# Shaping a minibinder against the flagellar protein FliS

The binder covers a largely helical surface of FliS from Alphaproteobacteria. Leucines, valines, isoleucines and aromatic rings give this surface a broad nonpolar face, bordered by acidic and basic side chains and a short loop. The 73-residue binder meets it mainly through helices 1, 3 and 4. None of the binders here was made or tested; their structures and binding effects are all predictions.

Target sequence: MTATASTVRATGLYRRLQNESRAAAADPVELVTMLYDELETAVGVLEAMVRQGQRISATEPAHRARAILIGLDVNLDHDKGGDVAAALSRVYRSMRRKLDDAVAANSADALAELLEGIQTISAAWRQLR

Starting binder: MISSKKLLKRFRAYRKLQSEAFERLNSPELKGPFEKELEPIKAFAKSKDEEDDFEKAIKIAPLIVKLFIEILK

Co-folded model of the target and the binder:
């Protein structure tokens, strides 16, 4: 990273984040990151359960993962977002289809593929903050 | 594990964040600078749904996230 501009921007952003955390009010980006962290955790638990020989249909982590994906989709602002909101909706629907198929098949490999996709999105949120 | 109330608060923040990013993107000053970033996103939105949708989705989603962060700076 270049030292001059990045240092000044990082210092200001760092101070702002510290103040918001101390007020016990997470900024919106942090709250969205927590959504992806919870989704990642739920799918990771599902994968581990399958690798341990457990069936995952109708389990709490399966319901939670699905609920988060539905929530990400139904909370899209299509009026303002147009094609970008439409693209995101397709992303979340494709992830939900992947989850449903993986759960129905009780497939650790399919869950690992979904998990990697979630982690790629989550990493984008964390790196660009 | 997170409670339903905490999850709802996070979804409200998610909606607010994306709506703000969309409003800024729709302004004339910001729409031009992001034309290149928008191109693959719009193409994905308009493409047919049935082909390798998941593989395309995991490539597109990080681009949308990066766009939101740049817009909201």
């Amino acid at each position: 990273m270049t030292a001059t501009a990045s240092t000044v921007r990082a210092t200001g952003l760092y101070r702002r984040l510290q103040n918001e955390s101390r007020a016990a009010a997470a900024d919106p980006v942090e709250l969205v990151t927590m959504l992806y962290d919870e989704l990642e955790t739920a799918v990771g638990v599902l994968e581990a359960m399958v690798r341990q020989g457990q069936r995952i249909s109708a389990t709490e982590p399966a319901h939670r993962a699905r609920a988060i994906l539905i929530g990400l989709d139904v909370n899209l602002d299509h009026d303002k977002g147009g094609d970008v909101a439409a693209a995101l909706s397709r992303v979340y629907r494709s992830m939900r289809r992947k989850l449903d198929d993986a759960v129905a098949a009780n497939s650790a490999d399919a869950l690992a593929e979904l998990l990697e996709g979630i982690q790629t999105i989550s990493a984008a949120w964390r790196q660009l903050r | 594990m997170i409670s339903s109330k905490k999850l709802l608060k996070r979804f409200r923040a998610y909606r607010k964040l994306q709506s703000e990013a969309f409003e800024r993107l729709n302004s004339p000053e910001l729409k031009g600078p992001f034309e290149k970033e928008l191109e693959p996103i719009k193409a994905f939105a308009k493409s047919k749904d049935e082909e390798d949708d998941f593989e395309k989705a995991i490539k597109i989603a990080p681009l949308i996230v990066k766009l939101f962060i740049e817009i909201l700076k």

Each design is built on the best design so far, and its substitutions are carried forward only if it improves on that design.

## Helix 1 and its surroundings

All told, the L17A variant is predicted to bind the target more weakly than the starting binder. In helix 1, the binder's L17 rests against target P28, V29 and W125, whereas alanine reaches only P28. The shorter side chain probably leaves this hydrophobic patch underfilled.

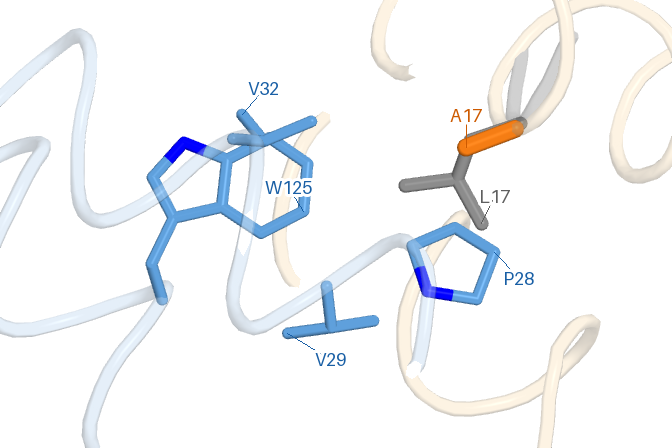
L17A beside target P28, V29, V32 and W125, with the old side chain gray, the new one orange and target residues blue. The close-ups each come from a single predicted structure, whose polar contacts are dashed; only those that persist from model to model count as bonds in the text.

Edited by K9E, the binder is expected to bind just as strongly. Neither lysine nor glutamate holds a steady contact with the target from this helix 1 position, which may be why the charge can be reversed.

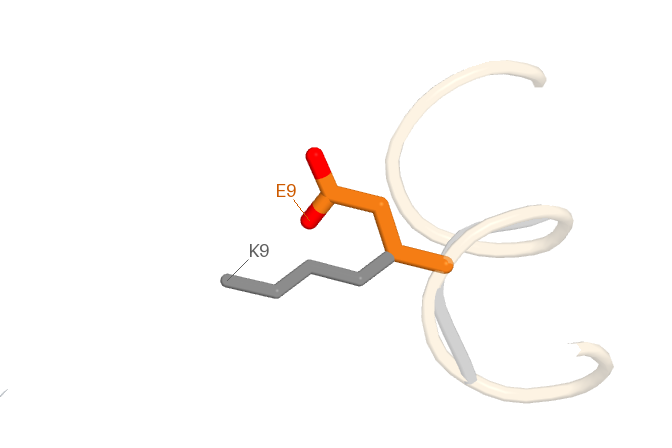
K9E, with no target residue near enough to be drawn.

The design with I2L, R10E, A13I and F22Y is predicted to lose affinity. Binder position 2 leaves target E38, and position 10, whose arginine lies along target L31, M34 and L35, keeps only L35. The new I13 and Y22 retain their predecessors' partners. The lost contacts point toward the binder's N-terminal end, though no substitution is isolated.

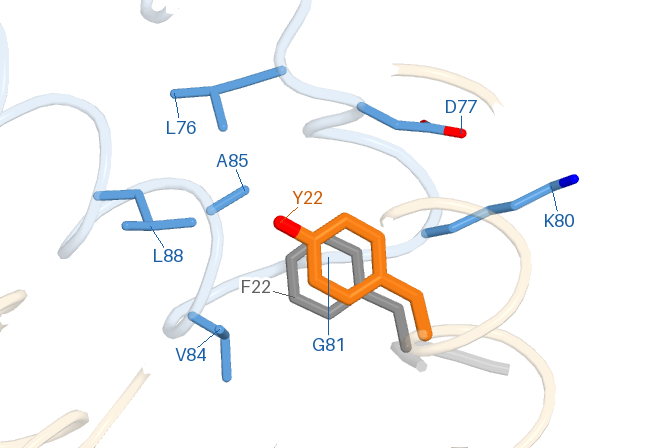
F22Y among target D77, K80, G81, V84 and A85.

With R15H, E23Y, L38P and D53E, the modelled interface is likely worse than that of the best design so far. The binder's H15 adds a hydrogen bond to the backbone of target N75, and its E53 adds a salt bridge to target R97. However, position 23 gives up its salt bridge to target K80, and proline, lacking a backbone NH, may disturb helix 3. Extra polar contacts need not mean a better design.

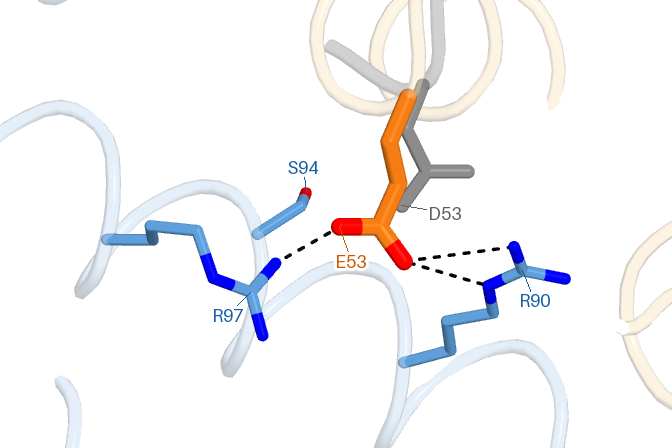
D53E with target R90, S94 and R97.

Given I2H, A13E, Q18K and K66R, the binder is expected to bind far worse. Binder position 13 loses target L31, and position 18 keeps its hydrogen bond to the backbone of target N75 but lets go of L76 and D77. The new H2 and R66 only graze the target. The whole binder shifts, perhaps because helix 1 loses two footholds at once.

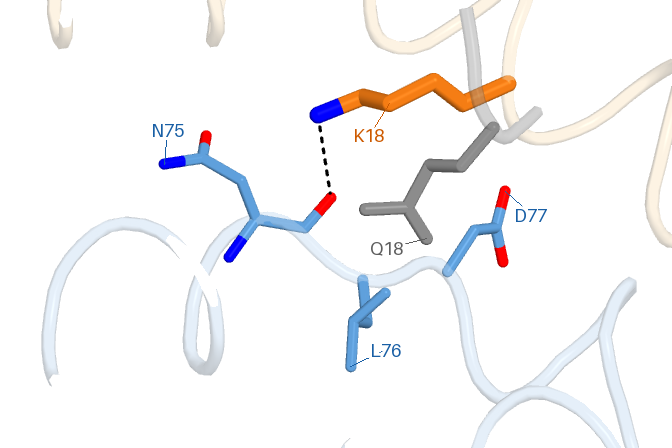
Q18K beside target N75, L76 and D77.

The binder is changed by F11Y, Q18L, A61R and I64V, with no net effect on predicted binding. Its ring at position 11 trades target I68 and L72 for N75, and leucine at 18 cannot make glutamine's hydrogen bonds. In helix 4, R61 adds target G117, while V64 loses target A87. The binder's Q18 thus appears replaceable, at least in this combination.

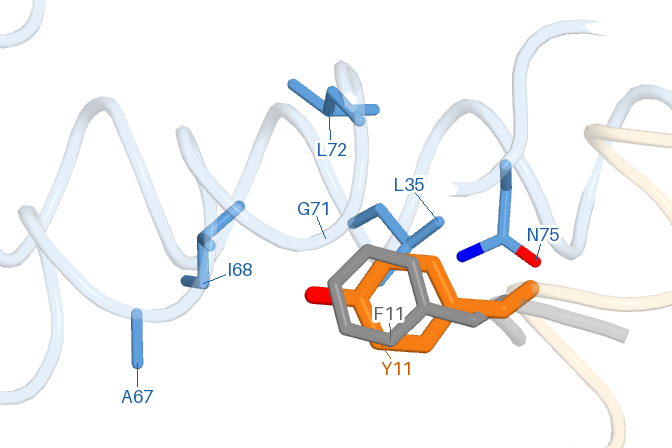
F11Y among target L35, I68, G71, L72 and N75.

## The nonpolar faces of helices 3 and 4

All told, the L7A, I41Q, I64L and F68A variant is predicted to bind much more weakly. Binder positions 7, 41 and 68 lose their close fit against target I68, V84 and L88, respectively, and position 64 keeps target L88 but loses A87. Thinning hydrophobic contact on three helices plausibly explains the large drop, though each substitution's share is unknown.

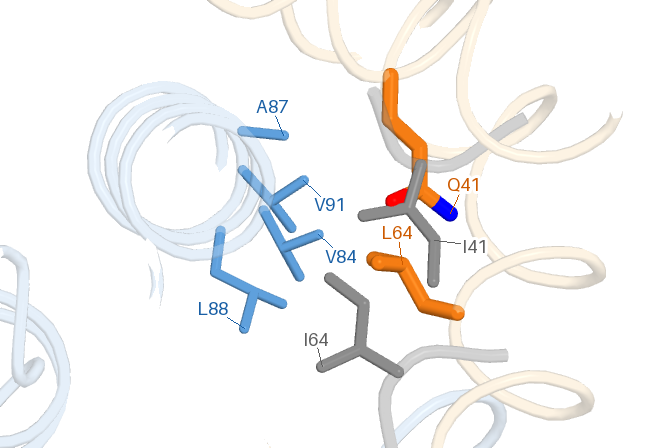
I64L and I41Q with target V84, A87, L88 and V91.

If the binder is edited by A57L alone, it is expected to bind less strongly. Its A57, in helix 4, sits against target V91. Leucine meets target S94 instead, and the binder's F44 also loses V91. The helices probably approach too closely here to suit a larger side chain.

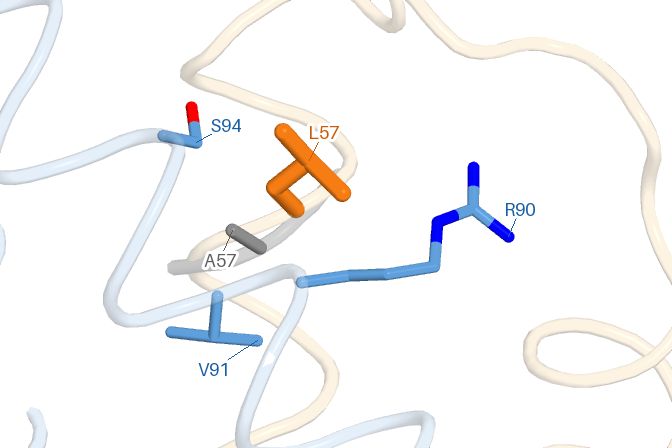
A57L beside target R90, V91 and S94.

## The binder's loops and helix 1

The I2K variant is predicted to keep the affinity of the best design so far, still the starting binder. Isoleucine in the N-terminal loop touches target E38, while lysine finds no lasting partner despite its complementary charge. The original contact seems to contribute little.

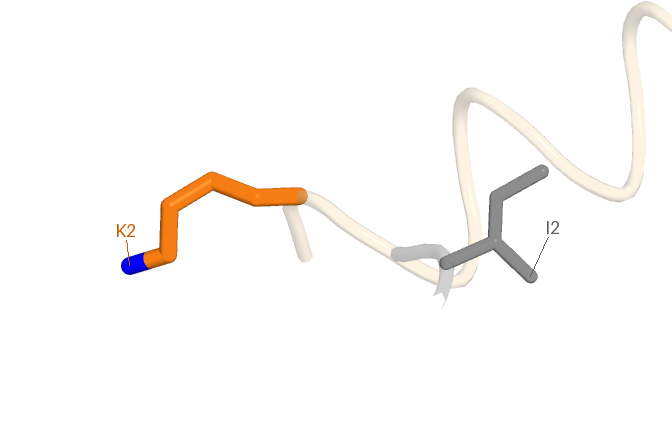
I2K, with the old binder laid onto the new pose and no target residue near enough to be drawn.

For I2T, F11I, R15A and E23D, the modelled interface is likely about as good as before. The binder's I11 still covers target L35 and G71, and its D23 preserves the salt bridge to target K80. Position 15 moves from target D77 to N75, and position 2 again leaves target E38. Conserving nonpolar character at 11 and charge at 23 may cushion the changes.

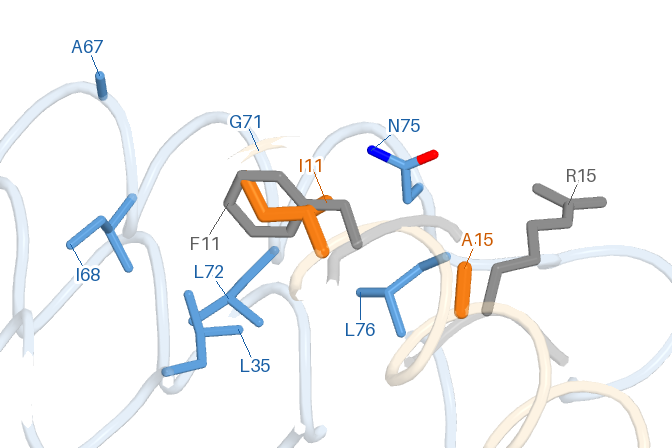
F11I and R15A near target L35, I68, G71, L72 and N75.

Given D49E, the binder is expected to bind no differently. The longer loop side chain lies against target R90 and forms salt bridges with R93 and R97. Such pairs often gain little at a protein surface, where water already solvates the charges well.

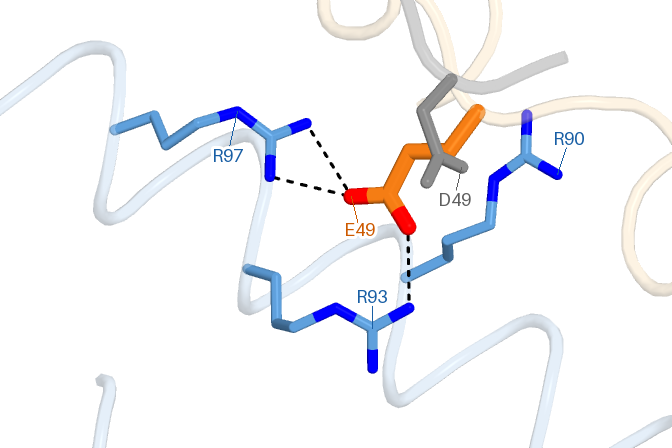
D49E with target R90, R93 and R97.

The binder is changed by Y14F, and predicted binding improves. Tyrosine in helix 1 hydrogen-bonds to target Y92 and the backbone of L72. Phenylalanine forgoes both bonds, stays against target V32 and L72, and exchanges N75 for packing with L76 and Y92. This mostly nonpolar pocket probably prefers a plain ring, since burying a hydroxyl can cost more than its hydrogen bonds repay. Y14F is carried forward.

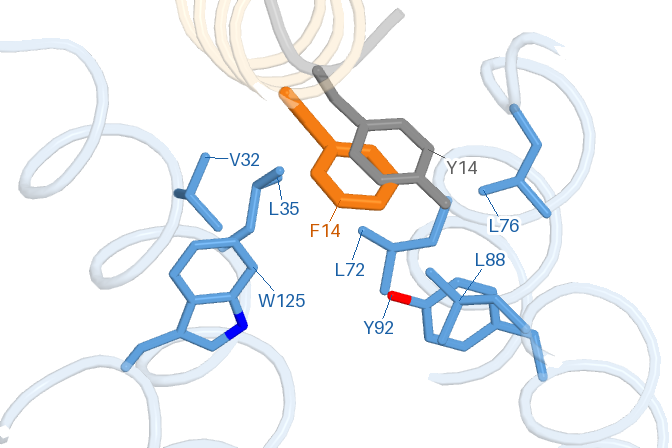
Y14F among target V32, L72, L76, Y92 and W125.

All told, adding K9E to the Y14F design leaves predicted binding about the same. Lysine only brushes target L31 and glutamate has no steady partner, again suggesting a tolerant position.

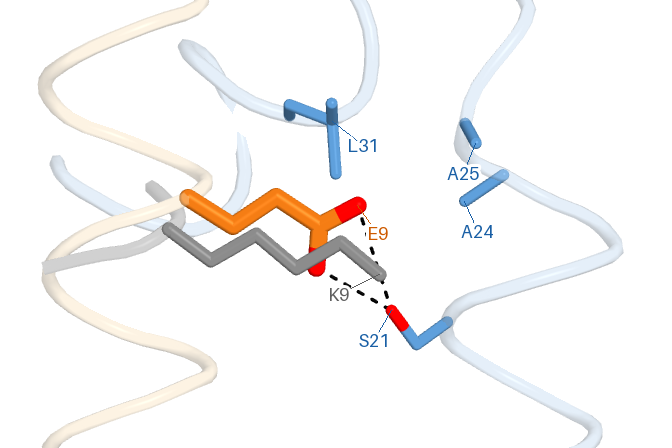
K9E near target S21, A24, A25 and L31.

Edited by L7A, R10E, A57L and F68M, the binder is expected to bind less strongly. Its E10 keeps arginine's nonpolar neighbors but brings a negative charge close to target E38. Position 7 falls out of contact, position 57 again swaps target V91 for S94, and position 68 loses target L88. Repulsion may contribute, but A57L is already unfavorable alone.

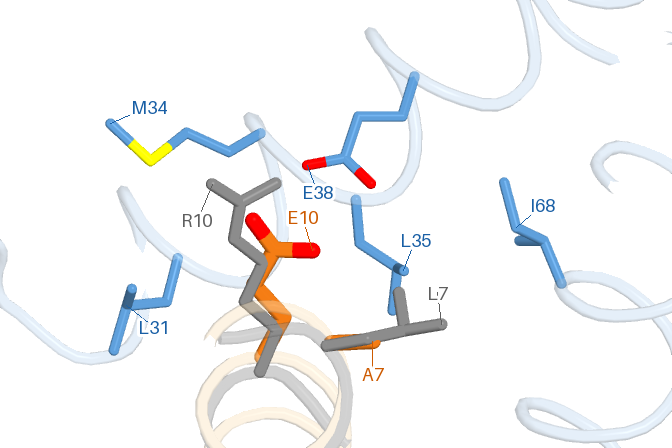
R10E and L7A with target L31, M34, L35, E38 and I68.

The L17T variant is predicted to lose affinity relative to the Y14F design. Like alanine, threonine keeps target P28 but misses V29 and W125. Both results suggest that this patch needs leucine's nonpolar reach.

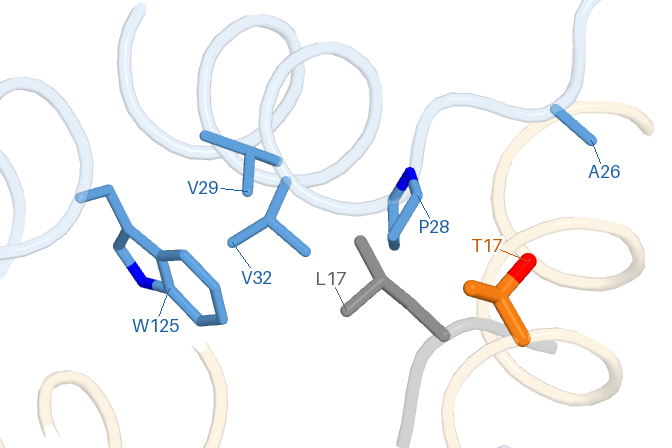
L17T beside target P28, V29, V32 and W125.

## The charged rims and neighboring helices

With I2L, R10A, E50A and D52K, the modelled interface is likely better than that of the best design so far. The binder's L2 lies against target M34 and E38, adding a backbone hydrogen bond to E38, while its A10 still touches target L31 and L35. In the loop before helix 4, A50 and E51 settle against target R90 and K52 against target R97, although the binder's D53 loses its salt bridge. Closer packing at both rims may be responsible, but no single substitution can take the credit. All four are carried forward.

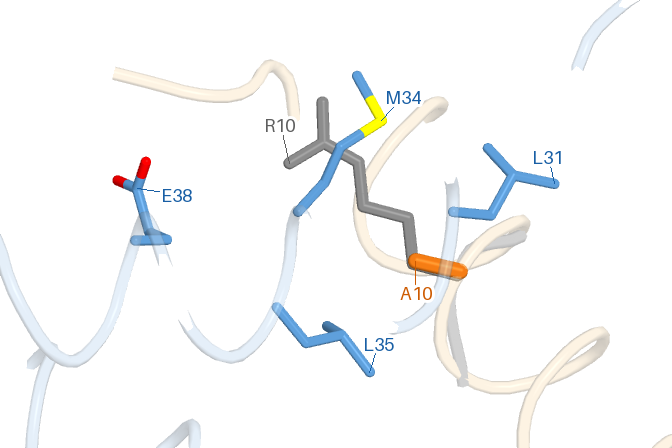
R10A with target L31, M34, L35 and E38.

If this new design is given K6V, N26H, K52L and A57L, it is expected to bind far worse. Binder position 6 moves from target M34 to E20 and A23, while H26 keeps the hydrogen bond to the backbone of target K80. Position 52 loses target R97, and the binder's A50 and E51 come away from target R90. Leucine at 57 touches target V91 and S94 this time, and its bulk may help displace the nearby loop.

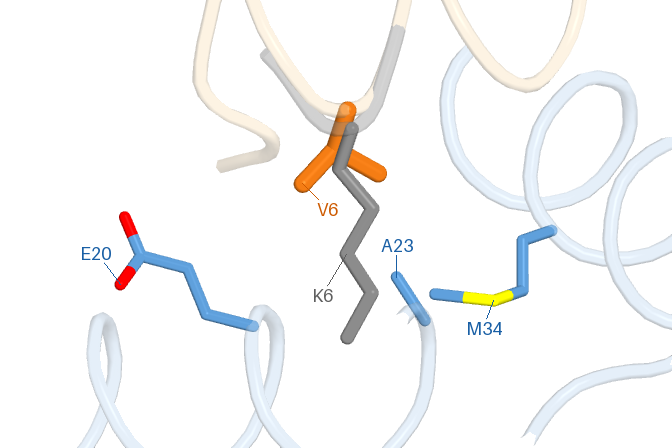
K6V with target E20, A23 and M34.

The binder is changed by F11Y, I41S, A57P and A61L, and what follows is a large impairment of predicted binding. Its Y11 loses target I68 and L72, and its S41 loses target V84. Its P57 and L61 add target S94 and Y92, respectively, yet proline may distort helix 4. Since F11Y and a larger residue at 61 are tolerated in an earlier combination, positions 41 and 57 are the likelier causes.

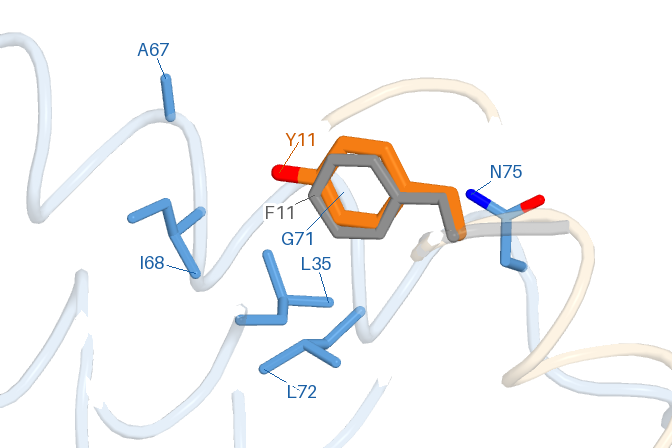
F11Y beside target L35, I68, G71 and L72.

## What FliS wants from a binder

The best design overall carries I2L, R10A, Y14F, E50A and D52K, and is predicted to bind better than the starting binder, with a confidently modelled interface.

Final binder: MLSSKKLLKAFRAFRKLQSEAFERLNSPELKGPFEKELEPIKAFAKSKDAEKDFEKAIKIAPLIVKLFIEILK

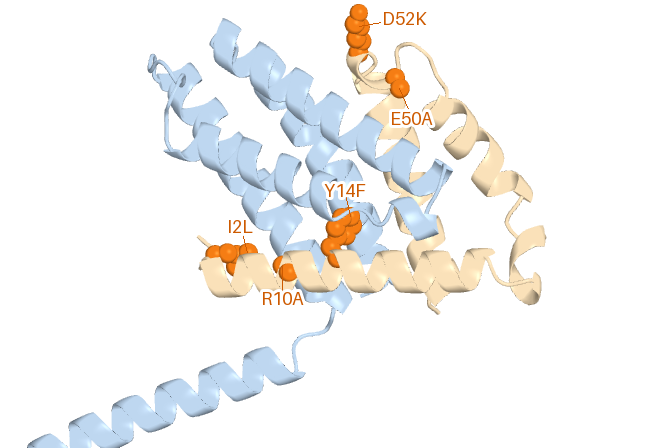
The whole final complex, with the target pale blue, the binder pale orange and side chains that differ from the start as orange spheres.

The predictions favor nonpolar side chains sized to their sites. The clearest evidence comes from single substitutions in the binder: phenylalanine at 14 for the pocket of target V32, L72, L76 and Y92, leucine at 17 for the patch around target P28 and V29, and alanine at 57 against target V91. Combined substitutions suggest, less firmly, keeping the binder's I41 and F68 large and hydrophobic over target V84 and L88. The binder's F22 and F54 also make broad contacts, though neither is tested alone.

At the rims, the predictions favor L2, A10, A50 and K52 as a set, and are consistent with keeping an acid at binder position 23 opposite target K80. Reversing the charge at position 9 or adding salt bridges from position 49 brings no predicted gain. The predictions argue against short side chains at 17 and bulk at 57 and, more tentatively, against polar residues at 41, glutamate at 10 near target E38, and proline within the contacting helices.